The target is a DUF3630 domain-containing protein from Colwellia, or possibly one domain of it. The binding site spans several strands and the neighbouring helices and loops. Every structure and binding outcome described here is computed rather than measured.

Target sequence: MLSKQHTINLISTIDNQITITFNTEWFQEDISTLSQLILSKIFHHQLKEKIIGADRENLRFTWQASEFLLNFDYYSQSCWVNAHDEVSQMTIPALHELLTASSSQ

Starting minibinder, 90 residues long: MARLLSAASEAEQAAQSRILADILRDQFKLPDGKPGLFDVLGPEEVAEQFSEDEIVAILRERAREAGLPYADAAIRLFVRGFLRRVRRRQ

A model of the two together, with the target as the first chain:
């Protein structure tokens, strides 16, 4: 049986959080692949922590001395990146630009 | 069929779904003694104890109180997706 490969559909910053959607419905078992799809675009990131809960998975990573969370919520089909602290919020626009530049290329 | 889907509309709907999920989690999480849905009940118990209409009504009320008067159709779409995904795991 052929599995469907997911691609990023859109990346948009709303309320200083980077919203990411994919081309089709995804499941909890897809999260490792989806997170790699996103994180591979973030040149020089460092993954620090992965927390797996019942409904959400959070990956904490650093980029350019800022800290972020990559979040997945299976039941709502949500994927978003937010700053881990207020200082890192200032770097969200730069991260958004990186993600959209890589996606469009 | 694709009534609401421009790129901006899609991004807004995705953020809306996350916020509705937050509201659902927080509505039933009661640090001051009220039972929290996800803290007391797992997703399966929520689906068993509440109808689609009841969950929609709860989310509509809480979203309105938070200044987020989402359309009923958007809330229902979220709730139907939530229930379907809970039942997939059964």
């Amino acid at each position: 049986m052929l599995s469907k490969q997911h691609t990023i559909n859109l990346i948009s910053t709303i309320d200083n959080q980077i919203t990411i959607t994919f081309n089709t419905e995804w499941f909890q078992e897809d999260i490792s692949t989806l997170s790699q799809l996103i994180l591979s675009k973030i040149f020089h990131h460092q993954l620090k922590e992965k927390i797996i809960g019942a409904d959400r998975e959070n990956l904490r990573f650093t980029w350019q001395a800022s800290e972020f969370l990559l979040n997945f919520d299976y039941y709502s089909q949500s994927c978003w990146v937010n700053a881990h602290d207020e200082v890192s919020q200032m770097t969200i626009p730069a991260l958004h630009e990186l993600l959209t530049a890589s996606s469009s290329q | 069929m694709a009534r609401l889907l421009s790129a901006a509309s899609e991004a807004e709907q995705a953020a809306q779904s996350r916020i509705l999920a937050d509201i659902l989690r927080d509505q039933f999480k009661l640090p001051d003694g009220k039972p929290g849905l996800f803290d007391v009940l797992g997703p399966e118990e929520v689906a068993e104890q509440f109808s689609e209409d009841e969950i929609v009504a709860i989310l509509r009320e809480r979203a309105r109180e938070a200044g987020l008067p989402y359309a009923d159709a958007a809330i229902r779409l979220f709730v139907r997706g939530f229930l379907r995904r809970v039942r997939r795991r059964q």

The binder's first helix lies against target strand residues including L10, I14, Q17, R56, S78 and W80. Its fourth helix meets target E25 and the stretch from Y74 to Q77. Each variant is made from, and compared with, the best design so far, called the baseline.

Q: What follows from R to Y at position 18, in the binder's first helix?

A: The variant is predicted to bind more weakly. The arginine hydrogen-bonds to target Q17, makes a backbone hydrogen bond with S78, and rests against S78 and W80. Tyrosine keeps most of this but loses the backbone bond, which may explain the decline. A new salt bridge between binder R88 and target E25 does not make up for it.

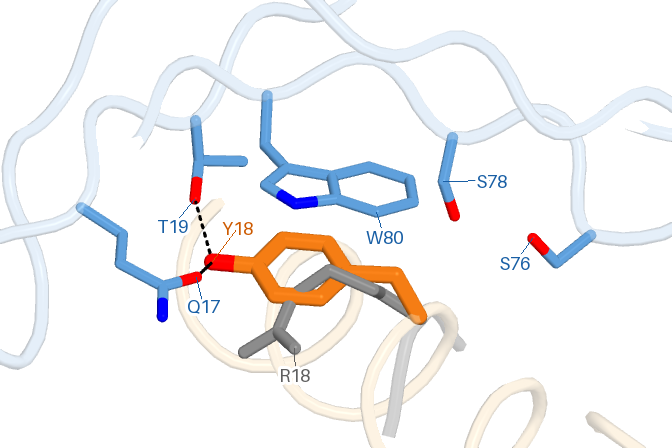
R to Y at position 18, with the old side chain gray, the new one orange, and target residues including Q17, S78 and W80 blue. Dashes in these pictures mark polar contacts in a single prediction; some don't hold up in repeat predictions, and the text doesn't count them.

Q: How about A to L at position 11, in the first helix, with F to K at position 82, in the fourth?

A: The pair comes out far behind in the prediction. In the baseline, binder A11 touches target L10 and binder F82 touches target Y75. The variant cannot be placed reliably, so its contacts are unknown. Leucine may crowd the strands, and lysine removes an aromatic partner for Y75, but neither mutation can be singled out.

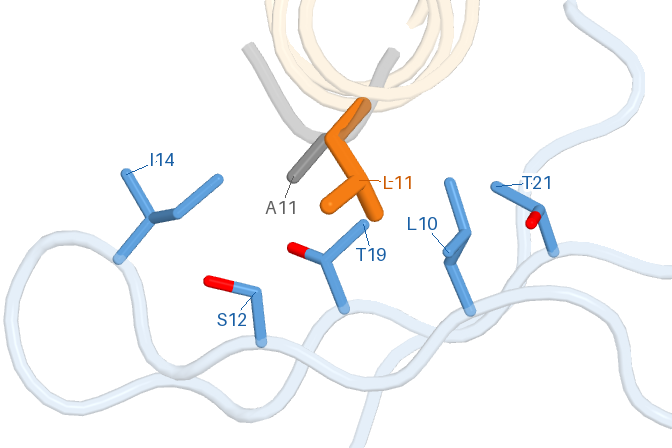
A to L at position 11, with target L10, S12 and I14.

Q: What do A to E at position 14 and R to K at position 25, both in the first helix, do together?

A: They are expected to hurt greatly. Binder A14 grazes target T19, T21 and S78, while binder R25 forms a salt bridge with target D55. No dependable arrangement emerges for the variant. Glutamate might bury a charge, or the shorter lysine might reach D55 poorly.

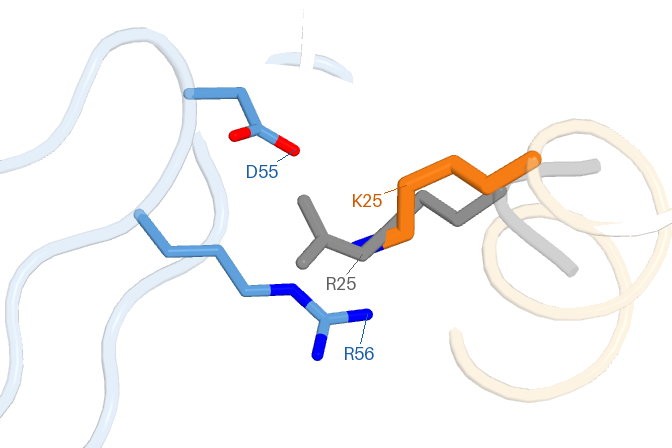
R to K at position 25, with target D55 and R56.

Q: What is the effect of R to L at position 85, in the fourth helix?

A: This variant underperforms in silico. The arginine forms a salt bridge with target E25 and hydrogen-bonds to the backbone of Y74 and Y75. Leucine still lies against these residues and Q77 but can make neither kind of bond. That loss probably matters, even though binder R88 now pairs with E25.

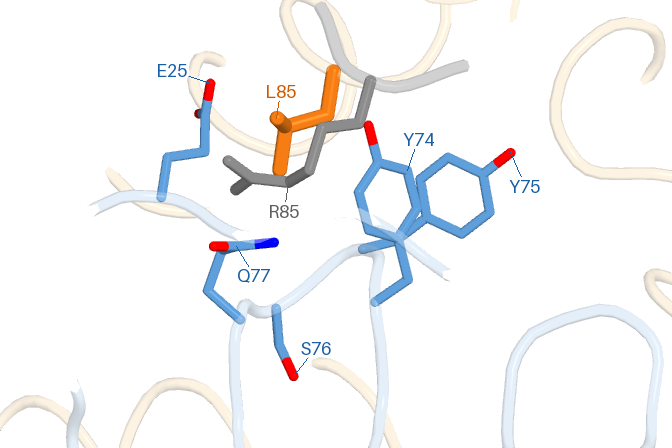
R to L at position 85, with target E25, Y74, Y75 and Q77.

Q: How does A to R at position 11 fare?

A: It is expected to give a weaker binder. Arginine reaches target S12 and hydrogen-bonds to it, but gives up alanine's contact with target L10. A small nonpolar side chain seems to suit this spot better than a long charged one.

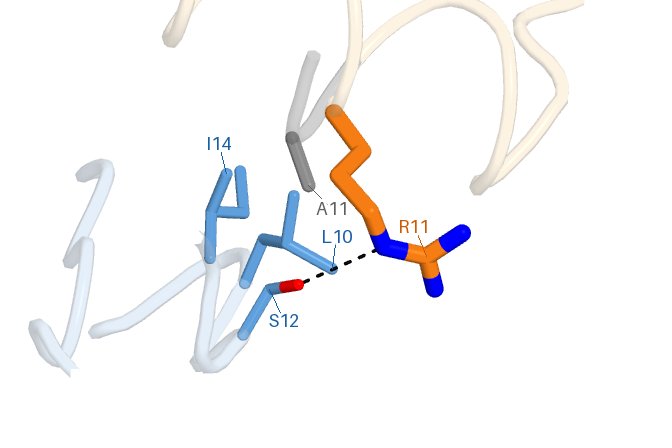
A to R at position 11, with target L10, S12 and I14.

Q: What does A to V at position 14 change?

A: Predicted binding stays about the same, so alanine is retained. Valine turns glancing contacts with target T21 and S78 into firmer ones, and binder R25 gains a salt bridge with target D73. There appears to be room for a slightly larger group, though the added contacts bring no clear benefit.

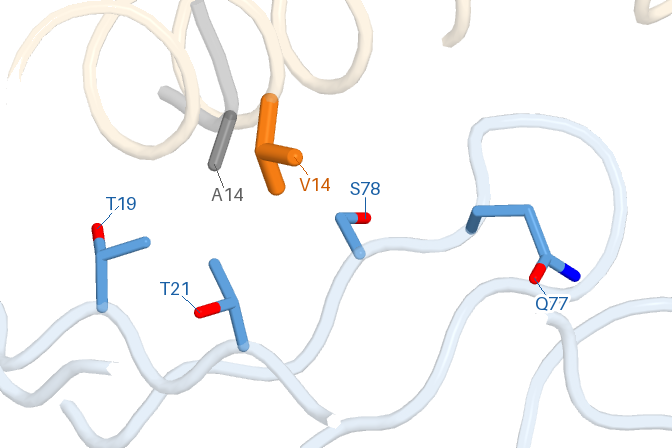
A to V at position 14, with target T19, T21 and S78.

Q: What about A to Y at position 7, in a loop, with A to L at position 21, in the first helix?

A: This variant is predicted to bind much more weakly. Binder A7 only brushes target L10, and tyrosine finds no lasting partner. Leucine settles against target Y75 and S76, where alanine made little contact. Binder R25 gains a salt bridge with target D73, while binder E10 slips off target L10. These shifts do not readily explain so large a drop.

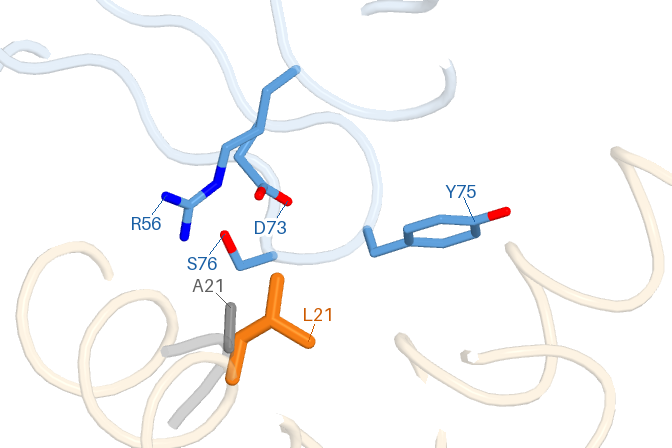
A to L at position 21, with target R56, D73, Y75 and S76.

Q: What happens with R to F at position 18?

A: It falls far behind in the prediction, and the model finds no trustworthy placement. Phenylalanine's side chain cannot hydrogen-bond to target Q17. Arginine and tyrosine both bond to that residue, and tyrosine costs less than phenylalanine, which suggests that a polar group matters here.

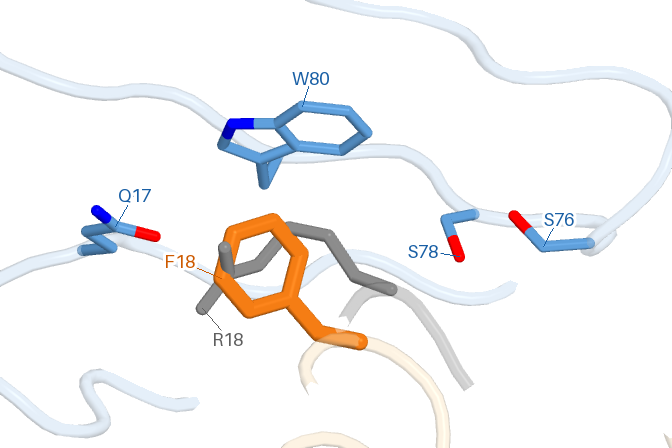
R to F at position 18, laid onto the earlier design's pose, with target Q17, S78 and W80.

Q: How do S to G at position 17, in the first helix, and R to H at position 85 fare together?

A: They underperform badly in silico, leaving the binder's position uncertain. Binder S17 only skims target S76 and S78, but glycine could destabilize the helix. Histidine, shorter than arginine and mostly neutral, is unlikely to preserve the salt bridge with target E25. Either or both could be responsible.

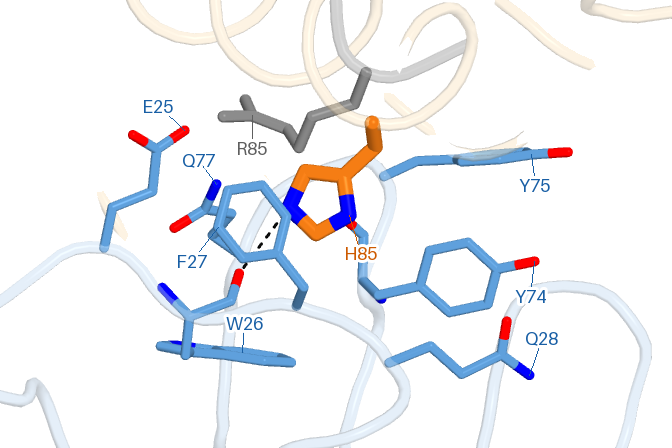
R to H at position 85, with target E25, Y74, Y75 and Q77.

Q: What comes of A to N at position 11?

A: The mutation is expected to hurt. Asparagine keeps the contact with target L10 and adds a hydrogen bond to S12. Binder R25 also pairs with target D73, but binder E10 loses its hold on L10. As with arginine, bonding to S12 apparently does not repay the cost of a larger, polar side chain.

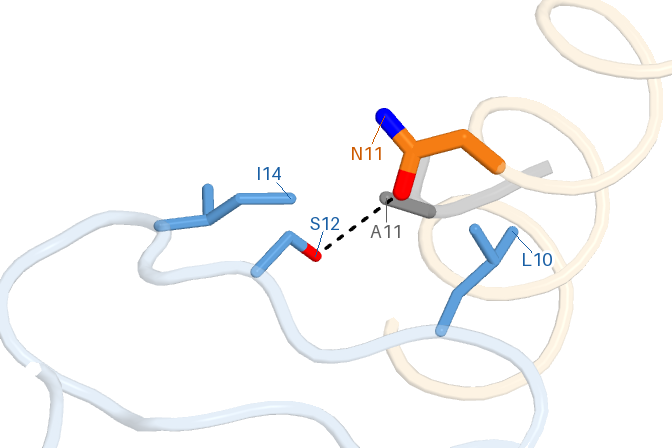
A to N at position 11, with target L10, S12 and I14.

Q: What if E to R at position 10, in the first helix, accompanies R to Y at position 18?

A: The result is expected to be a far weaker binder. Binder E10 normally hydrogen-bonds to target N9 and leans on L10; the variant yields no reliable complex for comparison. Tyrosine alone does less damage, so the charge reversal probably adds a penalty, at least in this combination.

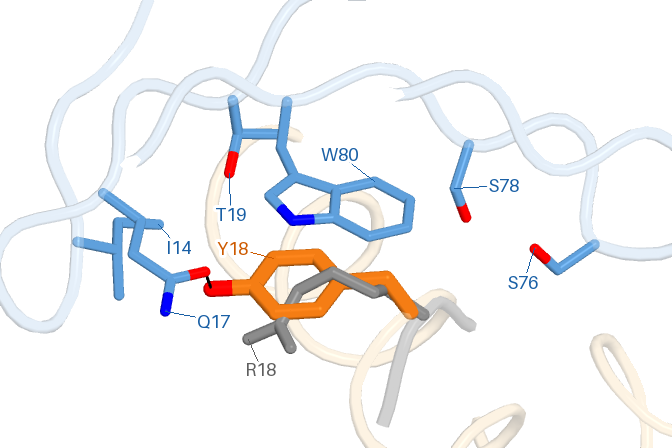
R to Y at position 18, with target I14, Q17, S78 and W80.

Q: What is the effect of V to A at position 86, in the fourth helix?

A: It comes out ahead in the prediction and becomes the baseline. Like valine, alanine touches target Y75, and binder E44, in the second helix, now hydrogen-bonds to that tyrosine. Binder R25 also draws against target D55, while binder R18 eases away from target S78. The smaller side chain may let the helices settle better around Y75.

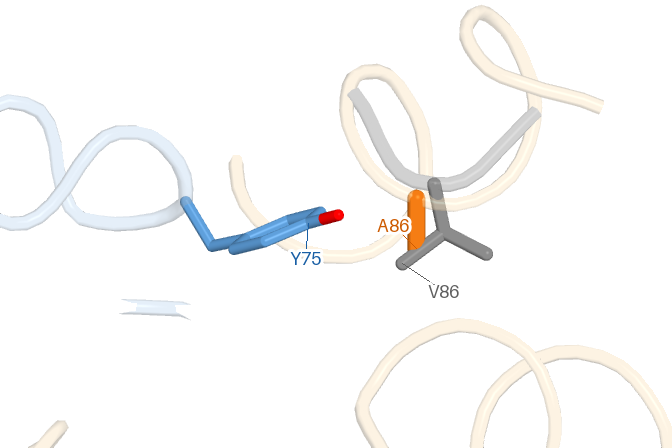
V to A at position 86, with target Y75.

Q: With binder A86 in place, what do R to K at position 18 and R to V at position 85 do?

A: The variant is predicted to bind far more weakly, and its placement is unresolved. Lysine keeps the charge but lacks arginine's flat end group, which may suit target Q17 and W80. Valine cannot reproduce the bonds to target E25 and the Y74 and Y75 backbone. The two effects cannot be separated here.

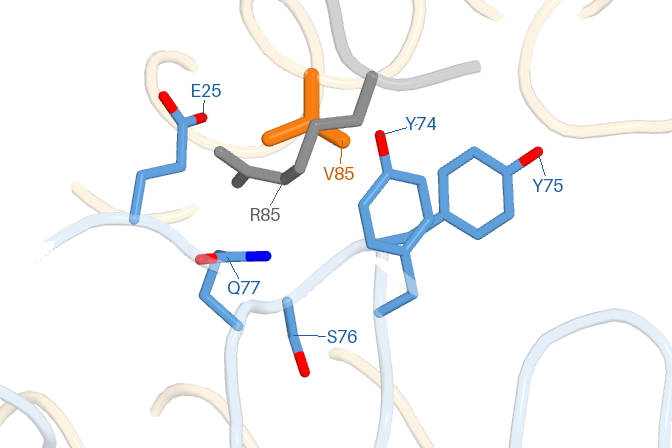
R to V at position 85, with target E25, Y74, Y75 and Q77.

Q: How does S to A at position 17 fare?

A: It is roughly level in the prediction, and serine stays. Both residues only skim target S76 and S78, although binder R25 loses its close fit against target D55. The serine hydroxyl seems dispensable, so its removal is unlikely to explain the earlier result with glycine and histidine.

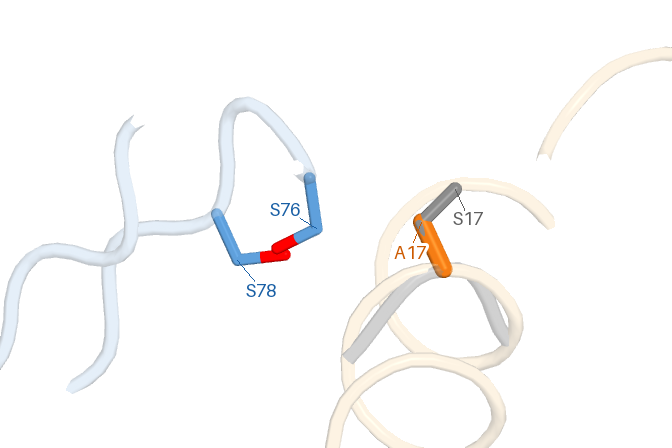
S to A at position 17, with target S76 and S78.

Q: What about A to S at position 14 together with R to Y at position 18?

A: This pair underperforms by a wide margin in silico. Serine adds only faint contacts with target Q77 and C79. Tyrosine retains target Q17 and W80, touches S78 and gains a backbone hydrogen bond with R56. However, binder E44 and A86 both lose target Y75, suggesting that changes in the first helix can disturb the fit elsewhere.

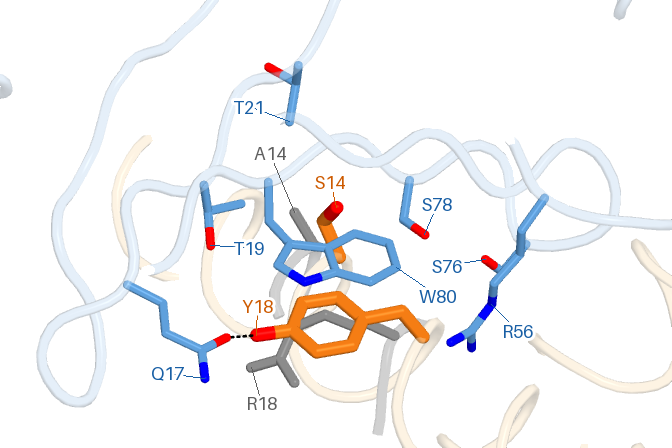
R to Y at position 18 and A to S at position 14, with target Q17, T21, R56, S78 and W80.

Q: What follows from A to V at position 74 and F to W at position 82, both in the fourth helix?

A: The variant is predicted to bind more tightly, and both mutations join the baseline. Binder position 74 has no consistent target contact before or after. Tryptophan lies against target Y75 as phenylalanine did, and binder P31, in a loop, gains contact with target A54. The broader ring may cover Y75 better, but valine could also contribute through the binder's own fold.

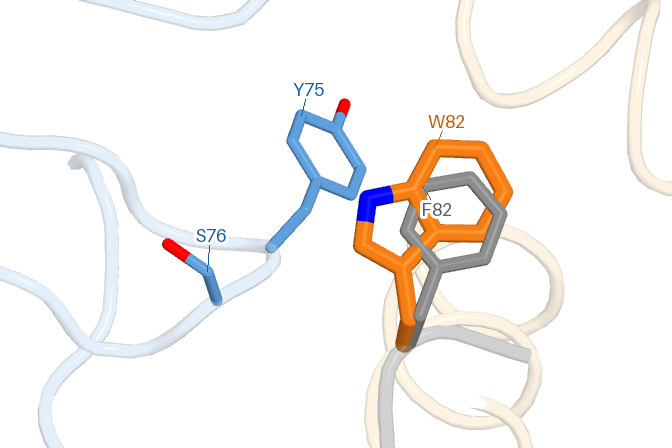
F to W at position 82, with target Y75 and S76.

Q: What does E to T at position 12, in the first helix, change?

A: Predicted binding is essentially unchanged, and the baseline keeps glutamate. Either side chain hardly reaches target I14, so the charge at this peripheral position seems to matter little.

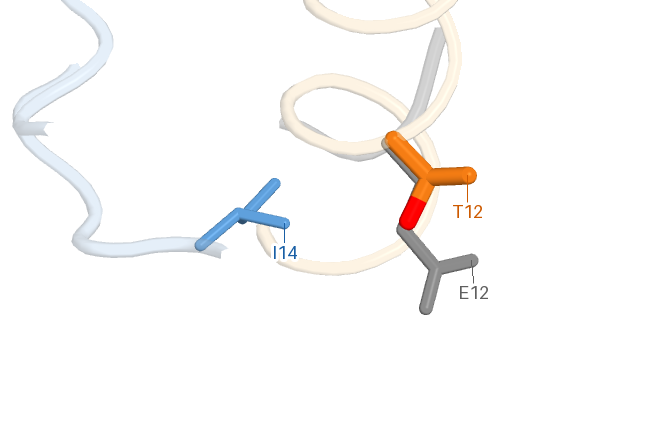
E to T at position 12, with target I14.

The best design carries A to V at position 74, F to W at position 82 and V to A at position 86. It is expected to be a much stronger binder than the starting design, and its interface is modelled with confidence.

Final sequence: MARLLSAASEAEQAAQSRILADILRDQFKLPDGKPGLFDVLGPEEVAEQFSEDEIVAILRERAREAGLPYADAVIRLFVRGWLRRARRRQ

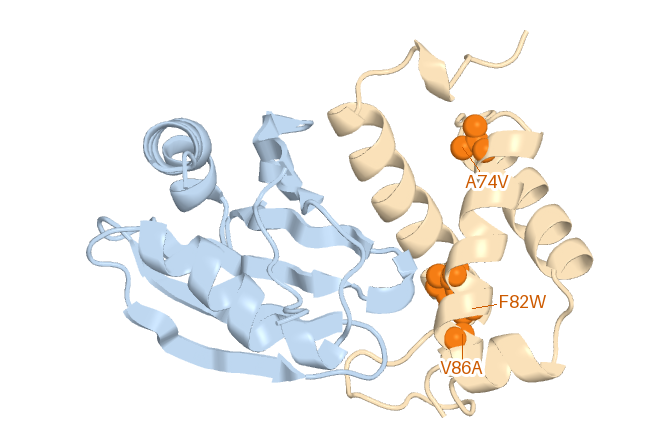
The final complex, with the target pale blue, the binder pale orange, and side chains that differ from the start as orange spheres.

Against this target, the predictions favor arginine at binder position 18, bonding to target Q17 and resting on W80, and at position 85, engaging target E25 and the backbone of Y74 and Y75. Around target Y75, they favor a small side chain at binder position 86 and an aromatic one at 82, though tryptophan is tested only alongside valine at 74. Binder D22 and R25 supply complementary charges to target R56 and D55, but their separate contributions are untested.

Along the target's strands, the predictions favor alanine at binder position 11, alanine or valine at 14, and keeping glutamate at 10, while positions 12 and 17 tolerate threonine and alanine respectively. They argue against larger or polar side chains at position 11, and against trading either key arginine for an aromatic or aliphatic residue that fills the space without reproducing its polar bonds.